Q: The target is a DUF1330 domain-containing protein from the Bacteroidota/Chlorobiota group: MKNYIITQFIFLNEGKEEDFLQYEEAVLPLLKNHNGLLRWRIRPDKENIIHPAGDEQPFEIHIVYFDSKDDFLAYKNDPERLKHTGLAESAVKKIILIESEGTNRNEK

The starting design is an antibody Fv: VH: QVQLQQSGGGSVKPGGSLKLSCSASGFSVKNAYVSWVRQTPEKRLEWVASMIGLIVILYPDTVKGRFTISRDTVKNIVYLQMSSLRSEDTAMYYCVRNGDPHSYWGQGTTVTVSS VL: DVLLTQTPLSLPVSLGEQASISCRSSQSLLDFYGFTELEWYLQKPGQSPKLLIYKVSNRGSGVPDRFSGSGSGTDFTLKISRVEAEDLGIYYCFQSRATPWTFGGGTKLEIK

In silico complex, binder last:
């Protein structure tokens, strides 16, 4: 049962979309090495954001499930992911991150 | 209850080796976040190794190549193999089960490196 | 390397008084995910260090609410609202933002 959920709203510096996609291509495949699952990766259109907070729009929204918080911390600190940190820091304006713990609910 | 019971310290001459053990109960070491932290005689704390999740292992440059963190998932023990020991490695060594809101520390094991 | 500078090095206080300990980082501790990776530990005489505060301001398990942390970026503060005898020891800040992970030099809290 996945017990640790990371939700990210990712905002990019103007013109940095291709750099960020390159970063994602390198690091998202690493999730499986850390019991991670990219459950949703959403690229919203501006027309489909109904109640935006001012003039900033996320480029992507990610919802990632991990078996545990330790697995997320391993992914975060994986040297293979960290090799690409410079590209991400150049492309990303900010991230809003929500961490959640799931319960072992087996109701259907 | 999470508990960490340490053993394996002692005195050794420069260039020598020691292997520290940290026996864990209350959690599995298989993919846990476990660290070694040492405290010098001057009471400074220094991080020396971490094992995070299934595959991530990290060291500072000061010990990289000389120290190796490892684990035995059957016995549920984390180890620190220390080699090419120097006088500046003299410290109290702690194993640590990292994880907010808890951080569990072993009782400490003294390593003394002197001629 | 990230240098954490703690002040003061020694802090004598009377029981019941407020104590305040500063930790300054040589670079921002805000990470890519928006966490600020700053912790505080207390080591009482003869004991192992124990977690007081994680991610700047969250109390560790079992930590009394007289302990509070604050700060952002590079400047962080631990406050003890009413010092008790059991608070005696050495306080350390710690960052896990960038390897090598580093501790501050410590602040010894002494009861007058």
């Amino acid at each position: 049962m996945k017990n640790y959920i990371i939700t990210q709203f990712i905002f990019l510096n103007e013109g940095k979309e291709e750099d960020f996609l390159q970063y994602e291509e390198a690091v998202l495949p690493l999730l499986k090495n850390h019991n991670g699952l990219l459950r949703w990766r959403i690229r919203p259109d501006k027309e489909n954001i109904i109640h935006p907070a001012g003039d900033e729009q996320p480029f992507e929204i990610h919802i990632v499930y991990f078996d545990s918080k330790d697995d997320f911390l391993a992914y975060k600190n994986d040297p293979e992911r960290l090799k690409h940190t410079g590209l991400a820091e150049s492309a990303v304006k900010k991230i809003i991150l929500i961490e959640s713990e799931g319960t072992n609910r087996n109701e259907k | 209850q999470v508990q960490l019971q340490q053993s394996g310290g002692g005195s050794v001459k420069p260039g020598g080796s020691l292997k520290l053990s940290c026996s864990a109960s209350g959690f599995s070491v298989k993919n846990a976040y476990v660290s070694w932290v040492r405290q010098t005689p001057e009471k400074r704390l220094e991080w020396v190794a971490s094992m995070i999740g299934l595959i991530v292992i990290l060291y500072p440059d000061t010990v990289k190549g000389r120290f190796t963190i490892s684990r035995d998932t059957v016995k549920n023990i984390v180890y620190l193999q220390m080699s090419s020991l120097r006088s500046e490695d003299t410290a109290m060594y702690y194993c640590v089960r990292n994880g907010d809101p808890h951080s569990y520390w072993g009782q400490g094991t003294t390593v003394t490196v002197s001629s | 390397d990230v240098l954490l500078t703690q002040t003061p090095l020694s802090l004598p206080v009377s029981l019941g008084e407020q104590a305040s300990i500063s930790c300054r980082s040589s670079q921002s501790l805000l990470d890519f995910y928006g966490f600020t990776e700053l912790e505080w530990y207390l080591q009482k005489p003869g004991q192992s260090p124990k977690l007081l505060i994680y991610k700047v301001s969250n109390r560790g398990s079992g930590v009394p609410d007289r302990f509070s942390g604050s700060g952002s970026g590079t400047d962080f503060t631990l406050k003890i609202s009413r010092v008790e005898a059991e608070d005696l020891g050495i306080y350390y800040c710690f960052q896990s933002r960038a390897t090598p992970w580093t501790f501050g030099g410590g602040t010894k809290l002494e009861i007058k």

How does it sit?

A: Every structure and outcome here is computed rather than measured. With each chain numbered sequentially, heavy Y33, I52, V56 and L58 lie along the target from L73 to P79. Light F32, Y33 and F35 cover a patch including target F72, I95 and L97. Salt bridges join heavy R97 to target D70, heavy D100 to K69, light D31 and E37 to K76, and light R97 to E89. This is the template until a step improves on it.

Q: What does heavy N31G+N98D+D100G do?

A: Predicted affinity is far lower, and the Fv has no reliable placement. In the template, both asparagines graze the target and heavy D100 pairs with target K69. Losing that pair may matter, but the edits cannot be separated.

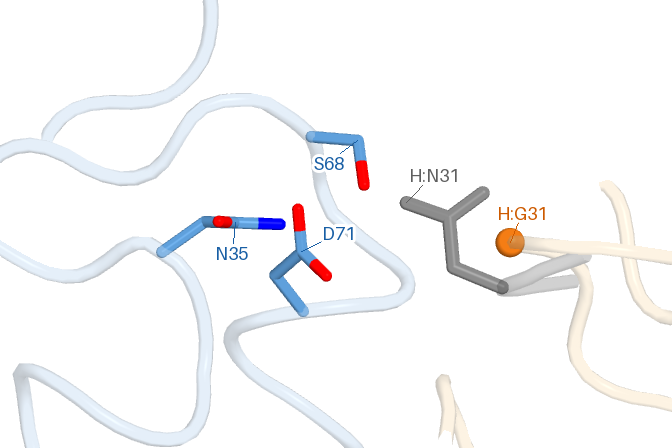
Heavy N31G is overlaid on the template's pose, with the old side chain gray, the new orange, and target N35, S68 and D71 blue. Dashes in these pictures mark polar contacts in a single prediction; the text goes by what most predictions agree on, which may be fewer bonds.

Q: And heavy G53L?

A: Predicted binding is greatly reduced. This CDR-H2 glycine brushes target D70, D71 and A74, and with leucine the pose becomes uncertain. There is probably no room for a bulky side chain.

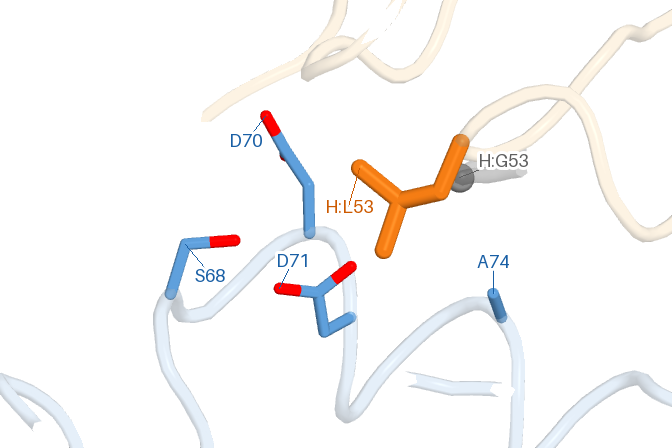
Heavy G53L is overlaid near target S68, D70, D71 and A74.

Q: What about heavy I52W?

A: It gives much lower predicted affinity. Isoleucine rests against target L73, A74 and N77, whereas tryptophan yields no dependable complex. Its broad ring may not fit against that helix.

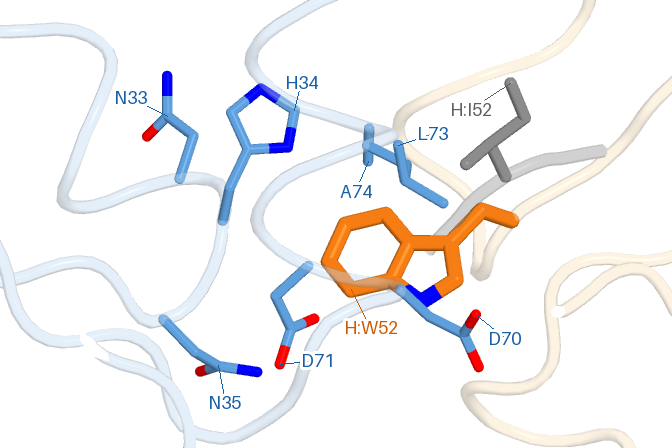
Heavy I52W is overlaid near target H34, D70, L73 and A74.

Q: How does heavy I52L+R97L fare?

A: Predicted binding is sharply reduced, with no trustworthy pose. Leucine changes the branching beside target L73, and at heavy 97 it removes the charge that pairs with target D70. Either could be responsible.

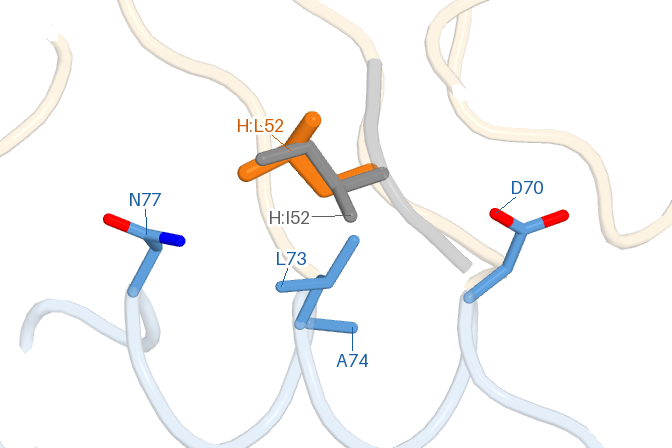
Heavy I52L is overlaid beside target D70, L73, A74 and N77.

Q: And heavy Y33V+I52M+N98K?

A: Predicted affinity is far lower. The step replaces side chains resting on target L73 and adds a charge near D70. Disturbed packing is plausible, but the new placement is too uncertain to tell.

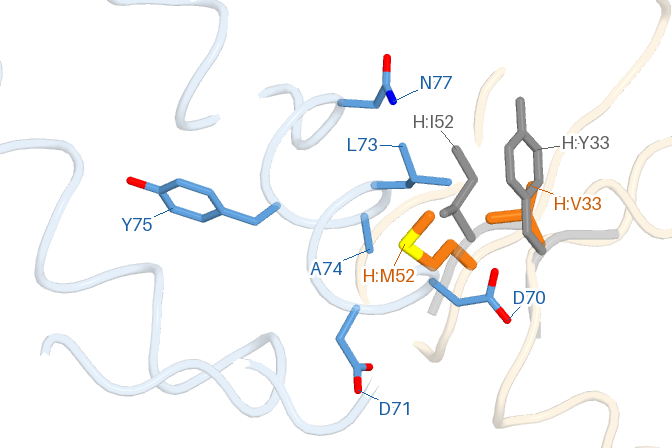
Heavy I52M and Y33V are overlaid near target D70, L73, A74 and N77.

Q: What follows from heavy I52F + heavy R97Y + light D31A?

A: A large reduction in predicted binding, and no settled pose. A ring replaces the isoleucine against the helix, while charges that pair with target D70 and K76 disappear.

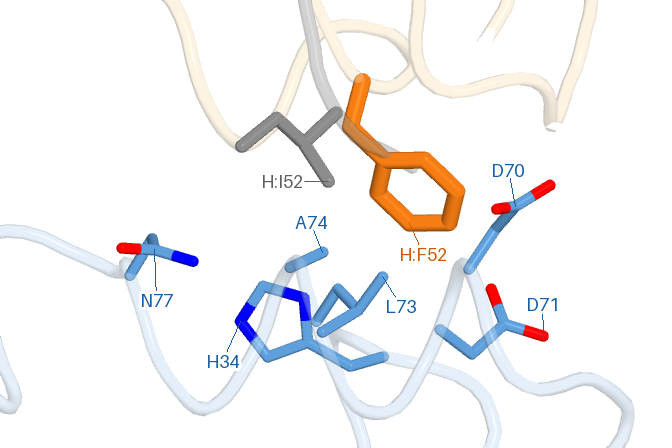
Heavy I52F is overlaid beside target L73, A74 and N77.

Q: What about heavy Y33A + light F35H?

A: Predicted affinity is much lower. Alanine removes the ring on target L73, and histidine is more polar than the phenylalanine covering F72, L97 and E99. Both may weaken nonpolar packing, though the new contacts are unresolved.

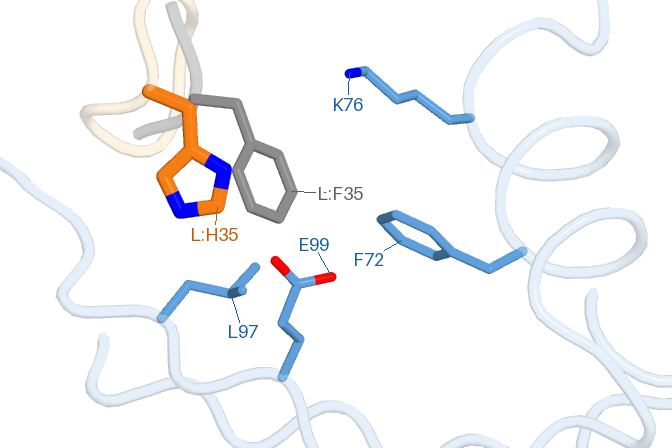
Light F35H is overlaid near target F72, K76, L97 and E99.

Q: And heavy G53M+N98H?

A: Predicted binding is greatly reduced, without a credible pose. Both original residues just reach target D70. Methionine may crowd the helix, as suspected for leucine at heavy 53, but histidine could contribute.

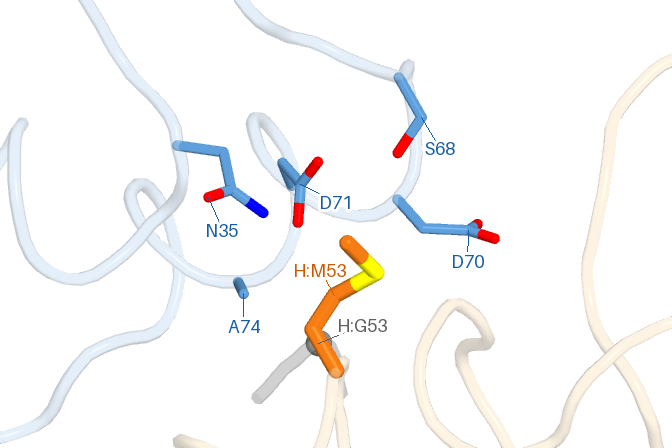
Heavy G53M is overlaid near target D70, D71 and A74.

Q: What does heavy L58F + light Y33F give?

A: Lower predicted affinity. Heavy F58 keeps target P79 and adds N77. Light F33, lacking the hydroxyl, trades target L97 for Y75, and light D31 gains packing on K76. These contacts do not clearly explain the decline.

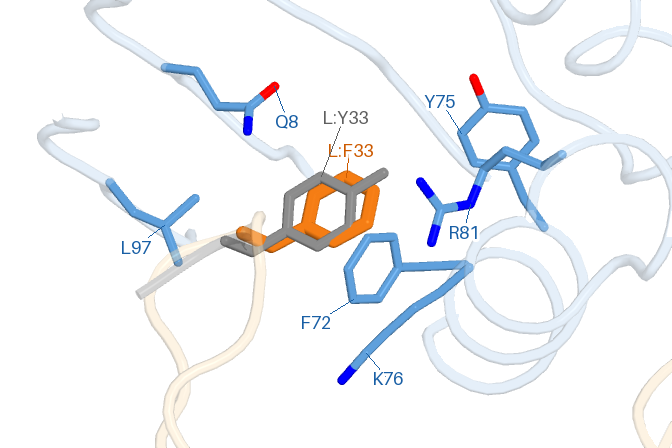
Light Y33F is shown among target Q8, F72, Y75, K76, R81 and L97.

Q: How about heavy D100E?

A: Predicted affinity is higher, and this becomes the template. The CDR-H3 salt bridge to target K69 persists. Heavy Y33 gains packing and a backbone hydrogen bond with target D70, while light Y33 loses its packing on R81. The longer acid may hold the lysine while letting neighbouring loops settle.

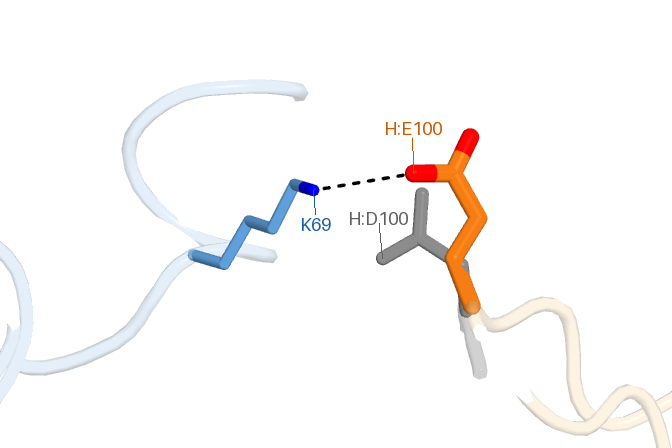
Heavy D100E is shown with target K69.

Q: And heavy V56T + light E37D?

A: Predicted binding is improved, so both edits carry forward. Threonine resembles valine in shape but has a hydroxyl, and it hydrogen-bonds to the backbone of target A74, with packing shifting from D78 to N77. Light D37 keeps the bridge to K76. The new bond is a plausible cause, though neither edit is tested alone.

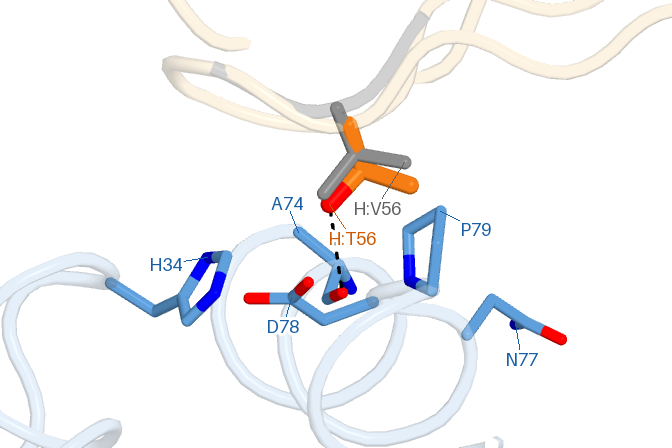
Heavy V56T is shown beside target A74, N77, D78 and P79.

Q: What does heavy Y33K + light R97Y do?

A: It leaves predicted affinity far lower. Heavy K33 keeps the backbone bond to target D70 but loses the ring's packing on D70 and L73. Light Y97 gives up the bridge to E89 and finds no lasting partner, and light D31 stops packing against K76.

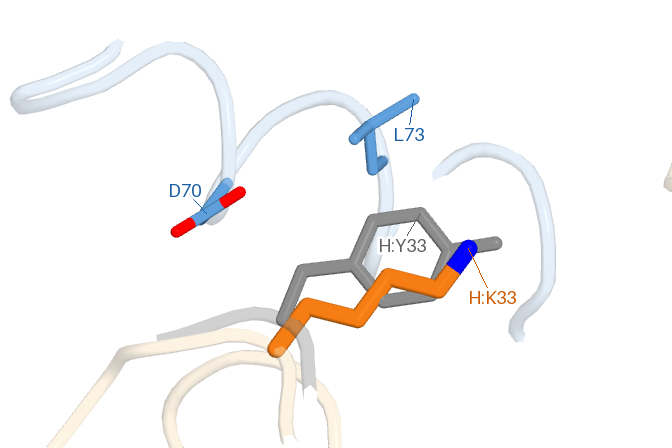
Heavy Y33K is shown with target D70 and L73.

Q: And heavy Y33G?

A: Predicted binding is sharply reduced. The backbone bond to target D70 survives, but packing on D70 and L73 goes. As a lone edit, this suggests that the tyrosine side chain itself matters greatly.

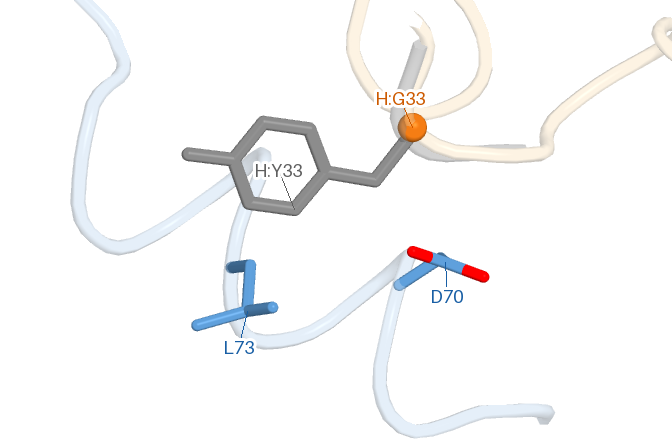
Heavy Y33G is shown beside target D70 and L73.

Q: What about heavy N31S + heavy I55R + light F32Y?

A: Predicted affinity is higher, and all three join the template. Light Y32 retains target A88, V92 and I95 and also reaches Y23. Heavy S31 remains peripheral, while heavy R55 keeps target N33 but leaves H34. The extended aromatic contact may help, though the credit cannot be divided.

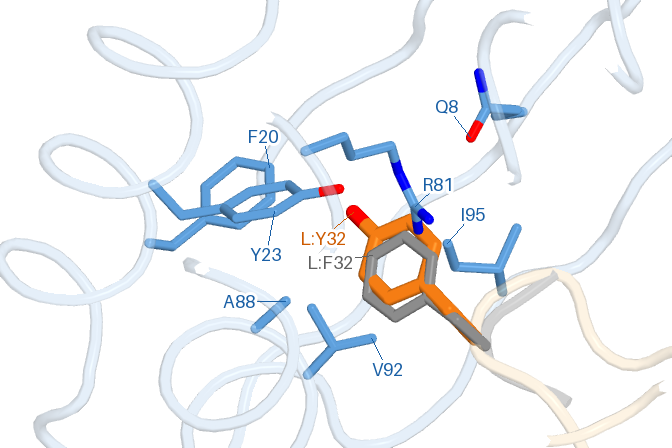
Light F32Y is shown among target Y23, A88, V92 and I95.

Q: How does heavy T56M + light Y32V fare?

A: Predicted binding is greatly reduced. Methionine lies against target A74, D78 and P79 without threonine's hydrogen bond. Valine touches only target E89, apparently too short for the patch the ring covers. Heavy I52 also loses target N77, and light Y33 loses a hydrogen bond it makes to R81 in the template.

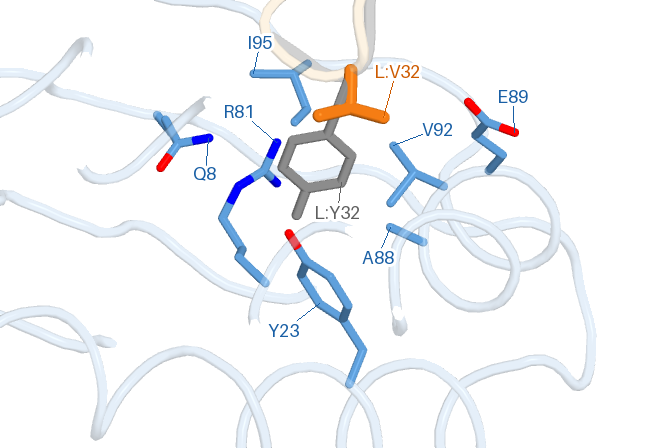
Light Y32V is shown near target Y23, A88, E89, V92 and I95.

Q: And heavy H102G?

A: Predicted binding is essentially unchanged, so the template keeps histidine. Neither residue consistently touches the target, which probably explains the tolerance at this CDR-H3 position.

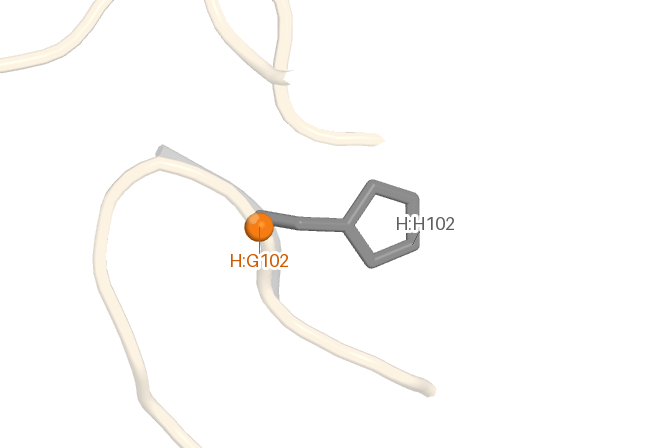
Heavy H102G is shown with no target residue close enough to draw.

Q: What comes of heavy Y33E + light F35L?

A: Far lower predicted affinity. Glutamate loses tyrosine's packing and backbone bond and puts a negative charge near target D70, likely repelling it. Leucine keeps target L97 but loses F72 and E99, and light D31 no longer packs against K76.

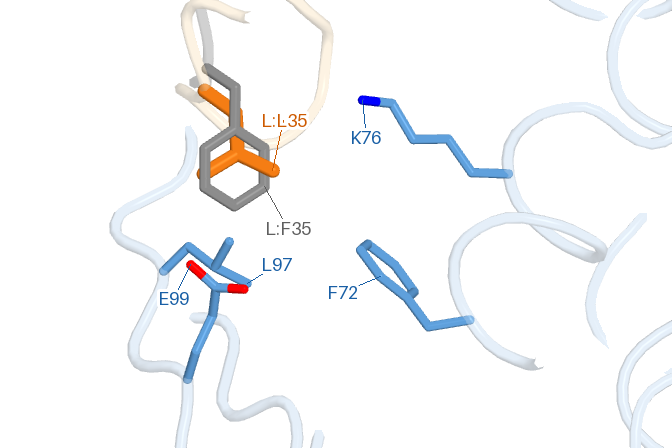
Light F35L is shown with target F72, K76, L97 and E99.

Q: And heavy S31K + heavy R97T + light Y33F?

A: Predicted binding is much reduced. Heavy K31 gains a bridge to target D71, but heavy T97 loses the one to D70, and heavy Y33 stops packing there. Light F33 loses target Q8, L97 and the R81 hydrogen bond while adding Y75. New contacts from light F35 to target I6 and light K55 to E99 evidently do not compensate.

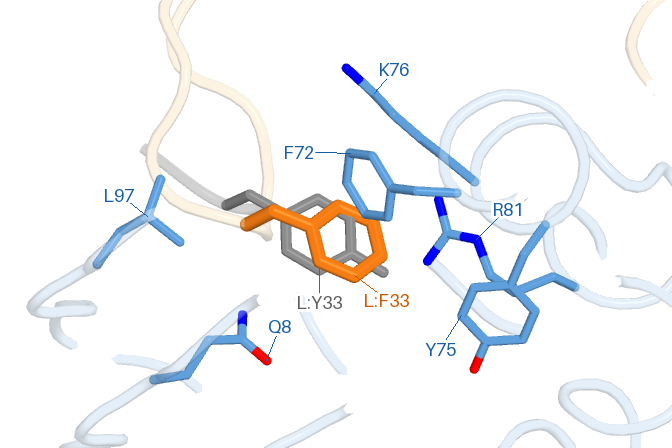
Light Y33F is shown near target Q8, F72, Y75, K76, R81 and L97.

Q: Which design is best overall?

A: The one carrying heavy N31S+I55R+V56T+D100E and light F32Y+E37D, with a confidently modelled interface and far higher predicted affinity than the start: VH: QVQLQQSGGGSVKPGGSLKLSCSASGFSVKSAYVSWVRQTPEKRLEWVASMIGLRTILYPDTVKGRFTISRDTVKNIVYLQMSSLRSEDTAMYYCVRNGEPHSYWGQGTTVTVSS VL: DVLLTQTPLSLPVSLGEQASISCRSSQSLLDYYGFTDLEWYLQKPGQSPKLLIYKVSNRGSGVPDRFSGSGSGTDFTLKISRVEAEDLGIYYCFQSRATPWTFGGGTKLEIK

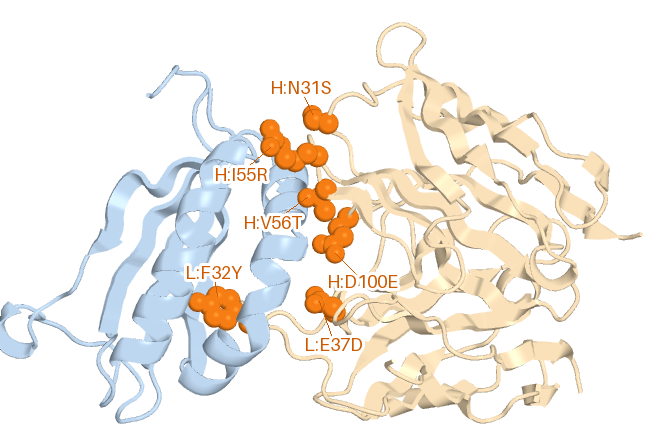
The whole complex shows the target pale blue, the binder pale orange, and side chains that differ from the start as orange spheres.

Q: What does this target want from a binder?

A: Along the target helix from D70 to N77, the predictions favor a close fit: tyrosine at heavy 33, isoleucine at heavy 52 and glycine at heavy 53, each supported by a lone edit. They also favor glutamate over aspartate at heavy 100, facing target K69.

Combined edits give less certain support for a small hydrogen-bond donor at heavy 56 and for aromatic rings across CDR-L1, namely tyrosines at light 32 and 33 and phenylalanine at light 35. They likewise favor complementary charges: arginine at heavy 97 for target D70, arginine at light 97 for E89, and acids at light 31 and 37 for K76.

The predictions argue against adding bulk at heavy 52 or 53, stripping away the interface rings, removing those salt bridges, or placing an acid beside target D70.